How does a small helical protein cover a largely nonpolar surface while accommodating the polar and charged side chains scattered around it? That is the problem posed by this site on a fungal SCP2 domain-containing protein.

Target sequence: MSDLKVDGFKASEIIAQLRVAFDGFTDAQRQSQIKKTNGVFELRITNGNKQEAVWTIDMKEKGAVYKGPAQSKPGVVLVMSDDTFVNLSEGKLDGQKAFMTGKLKTKGNAMLAVKLTPLLEIAKAKAKL

Starting binder, 63 residues: MSFLKALKLFHIFLKAFVTAAYNPGLKGAKSKKTKRELRRAYRKFKRADKKLEREFDEAVAAQ

Predicted structure:
């Protein structure tokens, strides 16, 4: 099991833990969520040193989170800086403002992200055990 | 960073993204069917988000 953490990217710590959650799914949970989500979500992050890191949430074929660009056509690609990701995740930056100022860019079906919320519910429930 | 805190932060990120994408998605929709589907999906998201946010706060506080 590879660690998704990448030096110089604060976002990678969050994504690495998301990977742990997805790896903990049973085969039945994984297949059920693939059918419900049926989508590929690609995240491209740049840091202050002009380096880029890419992660993919594949809930169409693999039911997993991995480092690197999507191995199948992504349903949505999100592009932002590491600081923008962290600020959004901490509630310090308004999402609409991030879109309007170009800090958060998307290609594809941005509303695919609504289908990721049930996965977090399952992951949280497993953490209680 | 703790597992539950990381999940909470990712959830807040998703909320920010989905909320910001909703109105542009409605304006860009080409059919009544697409708009109806988007409104339904957003409504389901808001219900799930409210429940999950509360549950994450409780779980993190208990730890």
């Amino acid at each position: 099991m590879s660690d998704l953490k990448v030096d110089g990217f604060k976002a990678s710590e969050i994504i690495a833990q998301l990977r742990v959650a997805f790896d903990g799914f049973t085969d039945a949970q994984r297949q059920s969520q693939i059918k419900k989500t049926n989508g590929v979500f690609e995240l491209r992050i740049t840091n202050g040193n002009k380096q880029e890191a890419v992660w993919t949430i594949d809930m169409k074929e693999k039911g997993a989170v991995y480092k690197g660009p999507a191995q199948s056509k992504p349903g949505v690609v999100l592009v932002m800086s590491d600081d923008t990701f962290v600020n959004l995740s901490e509630g310090k930056l308004d999402g609409q403002k991030a879109f309007m100022t170009g800090k958060l860019k998307t290609k594809g079906n941005a509303m695919l992200a609504v289908k990721l919320t049930p996965l977090l519910e399952i992951a949280k429930a497993k953490a209680k055990l | 960073m703790s597992f539950l805190k990381a999940l909470k932060l990712f959830h807040i990120f998703l909320k920010a993204f989905v909320t910001a994408a909703y109105n542009p998605g409605l304006k860009g929709a080409k059919s009544k069917k697409t708009k109806r589907e988007l409104r339904r999906a957003y409504r389901k998201f808001k219900r799930a988000d409210k429940k999950l946010e509360r549950e994450f706060d409780e779980a993190v506080a208990a730890q």

The binder's first helix supplies most of the interface, and its second helix adds further contacts. All structures described here, like every gain, loss or neutral effect, are computed estimates rather than measurements. Each trial alters the best design so far and is compared with it.

## Trial 1

Problem: What follows from L4F and L14P, both in the binder's first helix?

Solution: Predicted affinity falls sharply, and the starting design stays. Binder L14 originally rests against target L116, while binder L4 only grazes target K124. The variant cannot be placed reliably. Proline's tendency to break helices is a likely cause, though the two changes are not separated.

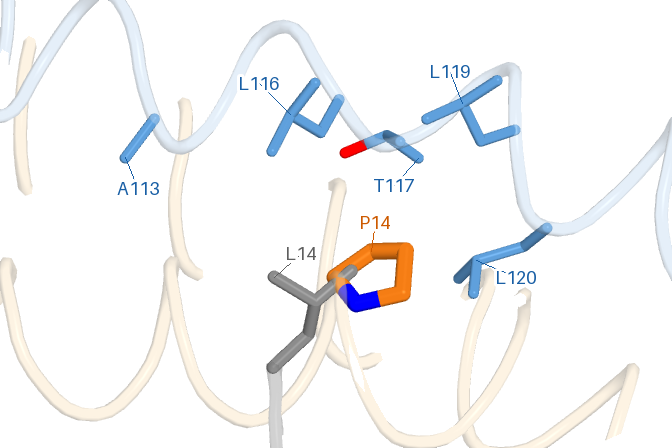
L14P near target A113, L116 and L120, with the old side chain gray, the new one orange and target residues blue. Here and below, any dashes link polar atoms that lie close in one sampled model; the text goes by what most predictions agree on, which may be fewer bonds.

## Trial 2

Problem: F3Y adds a hydroxyl early in the first helix. What is its effect?

Solution: The change is predicted to be beneficial and is carried forward. The ring keeps target V20, A21 and A127, trades Q17 for A123, and now donates a hydrogen bond to the target backbone at A123. That bond plausibly secures a ring already suited to these nonpolar neighbours. Binder L14 also gains target A113.

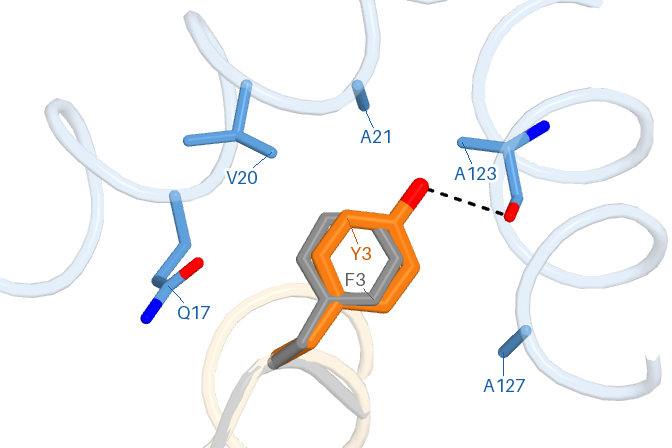
F3Y beside target Q17, V20, A21, A123 and A127.

## Trial 3

Problem: How do the more polar side chains of L7H and A21T fare in the first helix?

Solution: They are predicted to be very damaging and are dropped. Beforehand, binder L7 lies against target A123, and binder A21 brushes target A110 and M111. No dependable complex emerges afterwards. Burying polar groups may be costly at either spot.

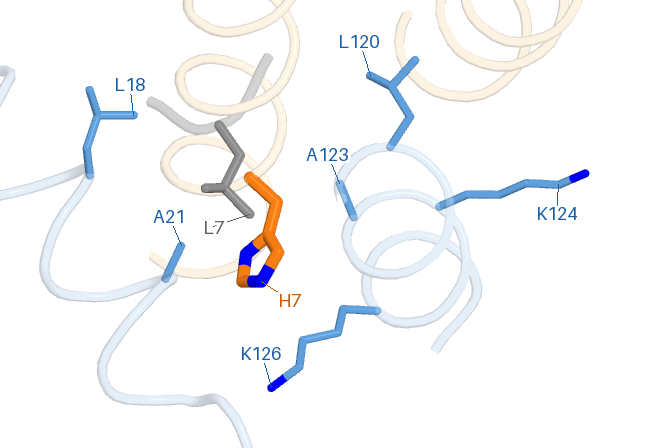
L7H among target L18, A21, L120 and A123.

## Trial 4

Problem: What does S2Y do in the binder's opening loop?

Solution: Computed binding goes down steeply, so serine stays. It lightly touches target Q17, whereas tyrosine finds no lasting partner. Binder M1 loses its contact with target I14 and its backbone hydrogen bond to target Q17, and binder Y3 loses packing against target A123. The bulky ring seems to unsettle its neighbours.

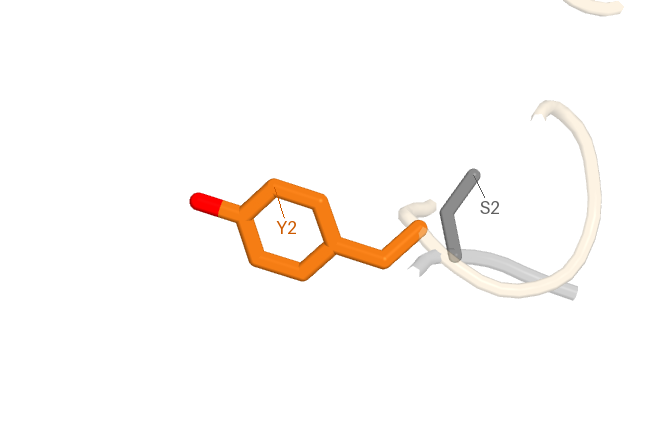
S2Y, with the old binder laid onto the new pose.

## Trial 5

Problem: F13D and L14T alter the middle of the first helix. What results?

Solution: This variant is predicted to bind far more weakly and is set aside, its placement uncertain. Binder F13 normally nestles among target L78, M80, F85, L88 and S89, and binder L14 meets target A113 and L116. A carboxylate probably suits such oily surroundings poorly, and the smaller threonine may add to the loss.

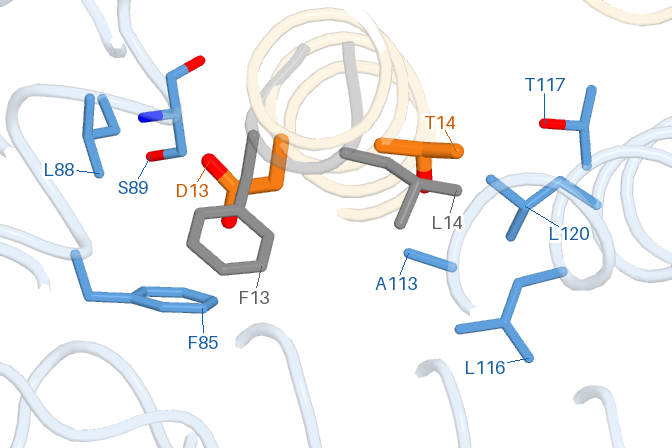
F13D and L14T laid onto the earlier pose, near target F85, L88, A113 and L116.

## Trial 6

Problem: How does the design respond to L38Y in the second helix?

Solution: The change is predicted to be neutral and is not retained. Tyrosine preserves leucine's contact with target M111 and adds packing and a hydrogen bond to target N109. Binder P24 gains target F99, while binder F45 loses target T117. The new bond may merely replace one with water.

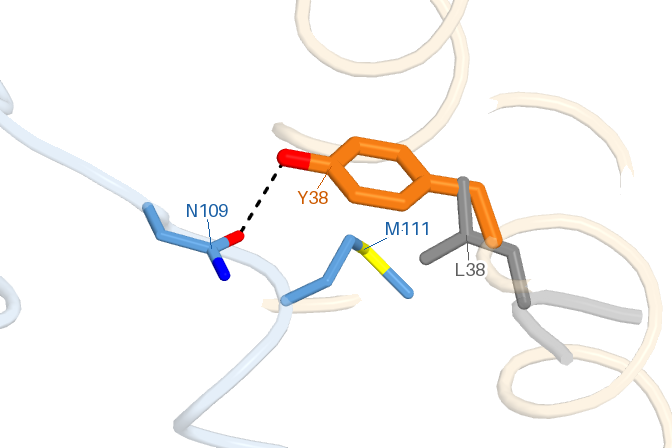
L38Y beside target N109 and M111.

## Trial 7

Problem: What happens with M1S at the chain's start and L7W in the first helix?

Solution: The pair is predicted to be strongly deleterious and is discarded. Serine loses methionine's hold on target I14 and Q17. Tryptophan reaches beyond target A123 to A21, F25, I122 and K126, but the binder shifts, and its Y3 loses the hydrogen bond to target A123. The new contacts apparently fail to repay those lost.

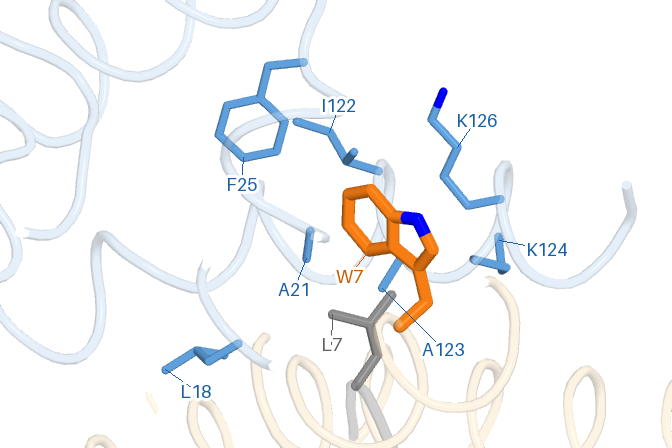
L7W among target A21, F25, I122, A123 and K126.

## Trial 8

Problem: F13I exchanges one hydrophobic side chain for another. What is the outcome?

Solution: Predicted affinity falls a long way, and phenylalanine remains. With isoleucine, no trustworthy binding arrangement is found. This lone change suggests that hydrophobicity is insufficient: the pocket around target L78, M80 and F85 seems to need the ring's reach and flat shape.

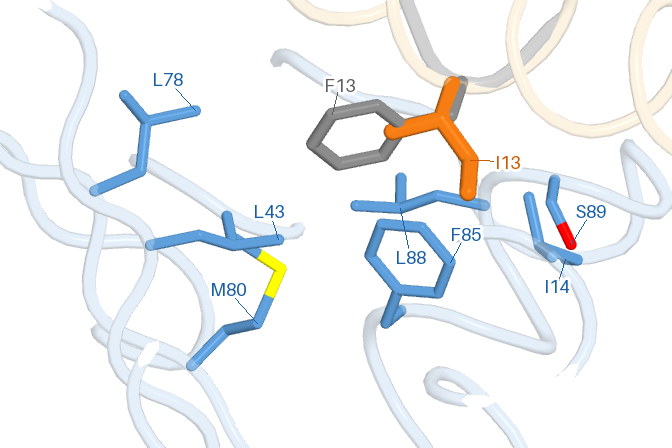
F13I laid onto the earlier pose, among target L78, M80, F85, L88 and S89.

## Trial 9

Problem: A48E puts an acid on the second helix. How does it fare?

Solution: It is predicted to be tolerated, without an advantage, so alanine stays. Alanine touches target T117, whereas glutamate sits near the similarly charged target E121. Contacts gained by binder Y3 with target Q17 and binder L7 with target L18 may offset any repulsion.

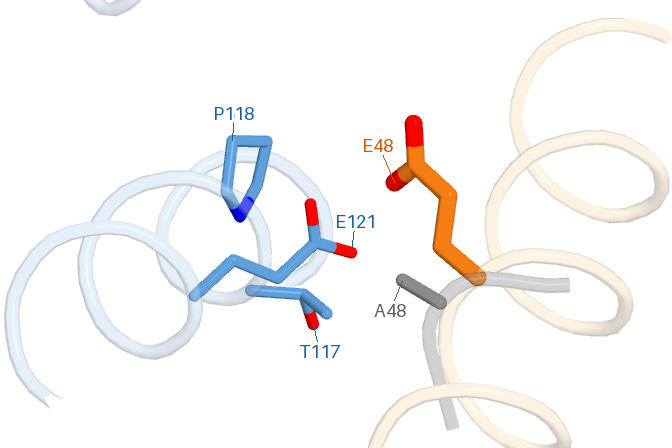
A48E near target T117, P118 and E121.

## Trial 10

Problem: What do A20G and P24R do late in the first helix?

Solution: Computed binding goes up greatly, and both changes are kept. Proline has no stable target contact, but arginine lies against target F99 and hydrogen-bonds to T106, using its long chain and polar tip. Glycine only skims target G95 and Q96, where alanine packs. Among other adjustments, binder F17 gains target F99. Arginine's reach is an attractive explanation, but losing proline or alanine's methyl could also matter.

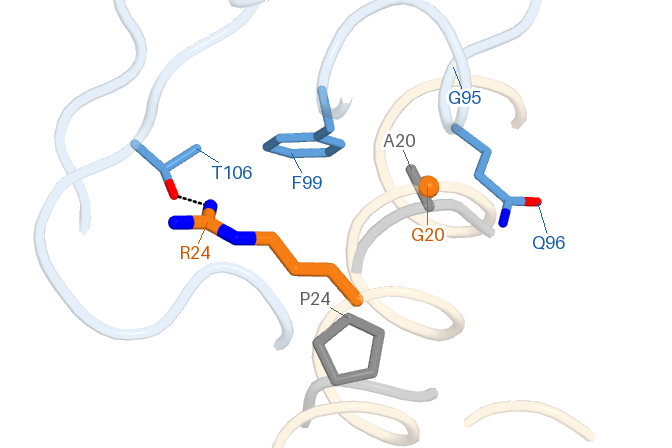
A20G and P24R with target G95, Q96, F99 and T106.

## Trial 11

Problem: L9Q and F13N bring amides into the first helix. What follows?

Solution: The combination is predicted to be highly damaging and is rejected. Binder L9 otherwise covers target I14 and S89, next to the pocket holding binder F13. The variant has no credible bound position. Loss of the ring would fit all the substitutions at position 13, though L9Q may contribute.

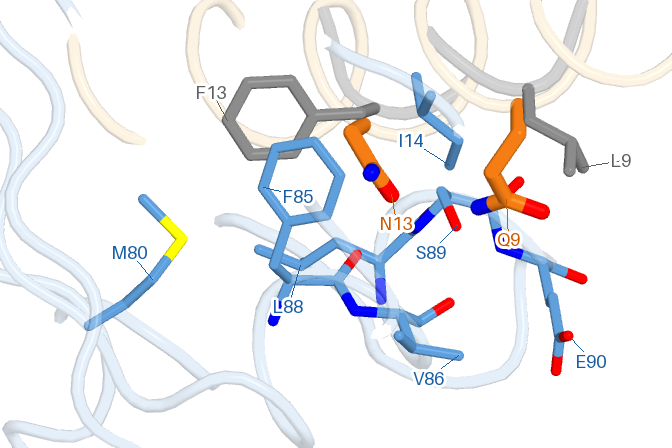
L9Q and F13N laid onto the earlier pose, near target I14, F85 and S89.

## Trial 12

Problem: What comes of the conservative changes L14I and E55D, one in each helix?

Solution: Predicted affinity falls markedly, so neither is adopted. Binder L14 starts against target A113 and L116, and binder E55 against target K124; the new contacts are unresolved. Isoleucine branches closer to the backbone and may fit poorly, but the shorter acid could share the blame.

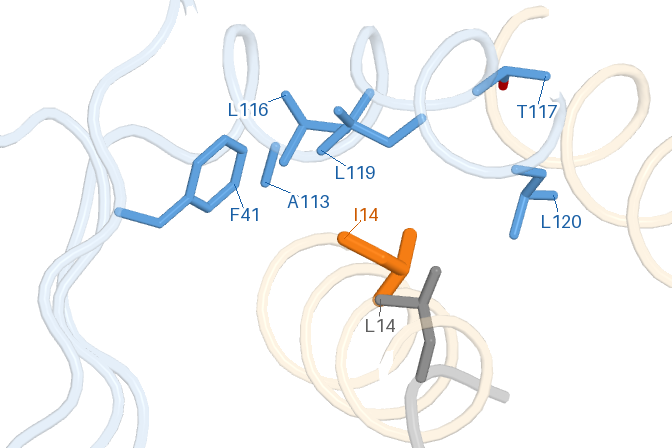
L14I near target A113, L116 and L120.

## Trial 13

Problem: How do L4E and I12M in the first helix affect the design?

Solution: It is predicted to bind more weakly, and both are left behind. Glutamate packs against target A127, which leucine only grazes, and methionine meets target S89 just as isoleucine does. The contacts do not explain the decline.

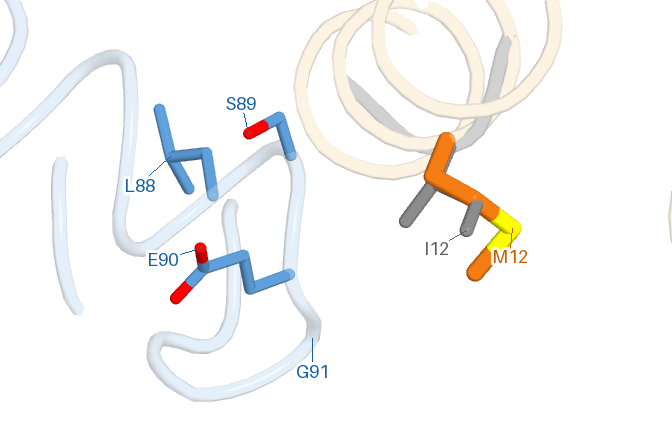
I12M beside target L88, S89, E90 and G91.

## Trial 14

Problem: L14Y adds a ring to the first helix while Y22Q removes one. What is the net effect?

Solution: The changes are predicted to be severely deleterious and are dropped. The variant has no well-defined docking position. Tyrosine may crowd the space by target A113 and L116, while glutamine removes the ring that rests on target M111.

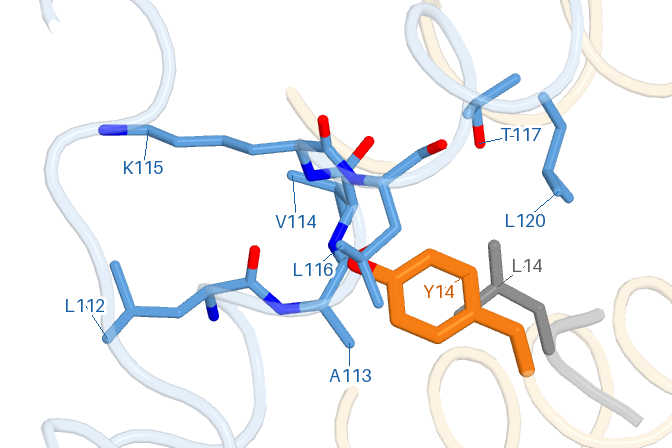
L14Y laid onto the earlier pose, near target A113, L116 and L120.

## Trial 15

Problem: What if those positions take nonpolar residues, as L14F and Y22M?

Solution: Computed binding again goes down sharply, leaving the best design so far unchanged. Placement remains uncertain. Added polarity cannot explain both trials, which points toward shape, either beside target L116 or at target M111.

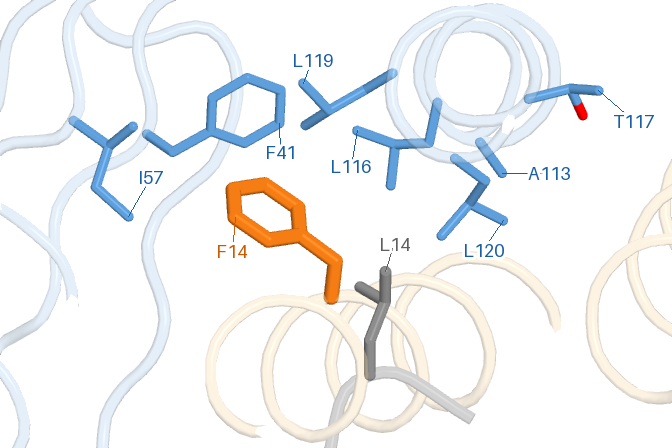
L14F among target F41, I57, A113 and L116.

## Trial 16

Problem: F17W enlarges a ring in the first helix. How does it compare?

Solution: Predicted affinity holds about level, and phenylalanine is retained. Both rings contact target L78, F99 and A113. Tryptophan gives up packing with target L104, T106 and A110 but gains V76 and a hydrogen bond to the A110 backbone, apparently an even exchange.

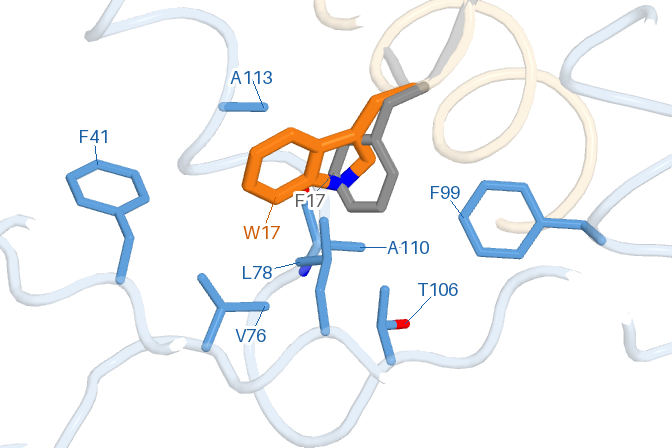
F17W among target V76, L78, F99, A110 and A113.

## Trial 17

Problem: What results when H11E and N23K add charges to the first helix?

Solution: The pair is predicted to be advantageous and joins the best design so far. Glutamate scarcely reaches target L120, which histidine packs against, and lysine stays against target Q96 without asparagine's hydrogen bond. These contacts do not account for the gain. Both new residues generally favor helices more than those they replace, which might help.

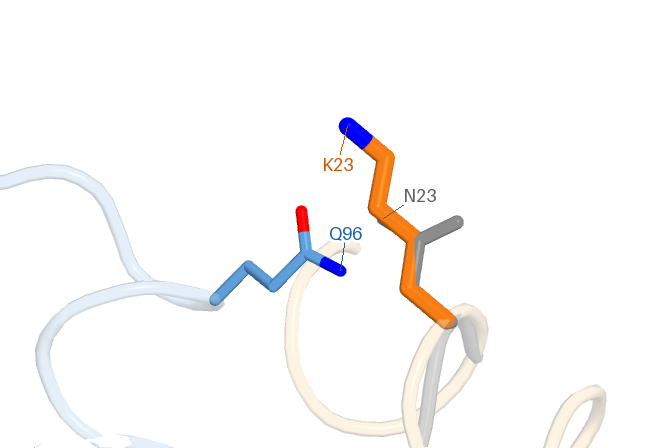
N23K beside target Q96.

## Trial 18

Problem: How do F10Y and L14F, a helical turn apart, fare together?

Solution: The variant is predicted to bind much more weakly and is discarded. Binder F10 ordinarily sits among target I14, L18, L116 and L120, where a hydroxyl might lack a partner. No reliable complex is available, however, and L14F also appears in an earlier large loss, so the effect of F10Y remains unclear.

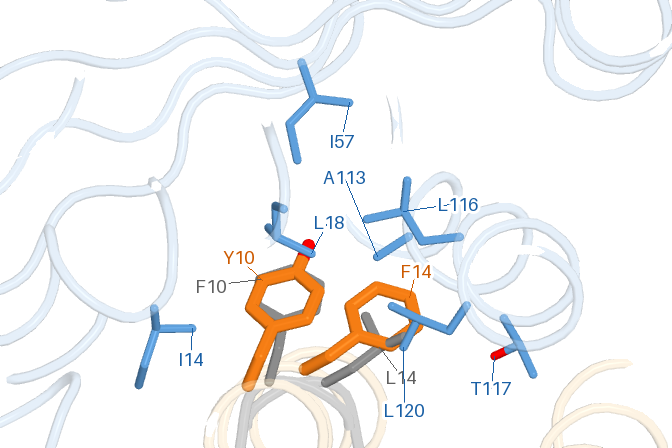
F10Y and L14F laid onto the earlier pose, near target I14, L18, L116 and L120.

## Trial 19

Problem: What do A41T and F56L do in the second helix?

Solution: Predicted affinity rises, and both are kept. Threonine reaches target V114, perhaps through its methyl group, where alanine has no consistent contact. Leucine preserves phenylalanine's packing against target K124. Binder L7 also gains target K124, while binder A16 loses target L88. Neither change can be credited alone.

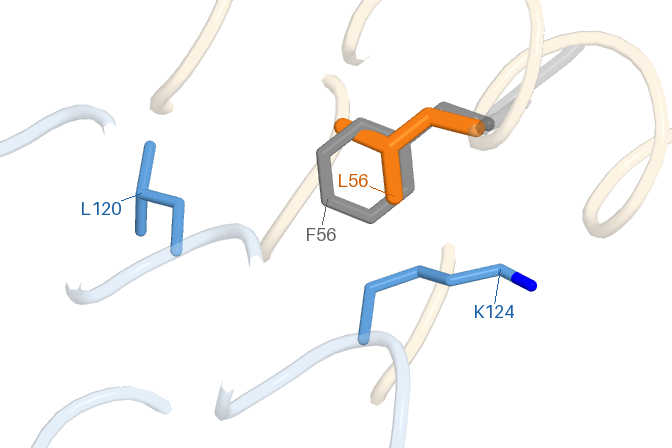
F56L near target L120 and K124.

## What this target wants

The highest-ranked design carries F3Y, H11E, A20G, N23K, P24R, A41T and F56L, and is predicted to bind far more tightly than the start, with a confidently modelled interface.

Final binder: MSYLKALKLFEIFLKAFVTGAYKRGLKGAKSKKTKRELRRTYRKFKRADKKLERELDEAVAAQ

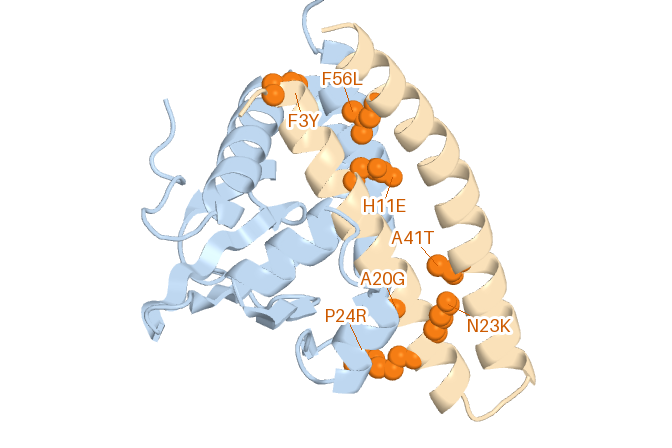
The final complex, with the target pale blue, the binder pale orange and side chains that differ from the start as orange spheres.

The predictions favor a closely fitted nonpolar face on the binder's first helix, built on F10, F13, L14 and F17 and flanked by L7 and L9. The clearest preference is for phenylalanine at position 13. Leucine appears best at 14, although every replacement there comes with a second change. Position 17 accepts either phenylalanine or tryptophan.

Around this core, the predictions favor side chains that combine packing with a hydrogen bond: binder Y3 at target A123, and binder R24, introduced with G20, at target F99 and T106. The binder pairs E11 with K23 and T41 with L56 are also favored.

They disfavor proline, polar groups or reshaped side chains at binder positions 13 and 14, and bulky changes that disturb the binder's N-terminal contacts. An extra hydrogen bond alone, as with L38Y or F17W, does not guarantee a predicted gain.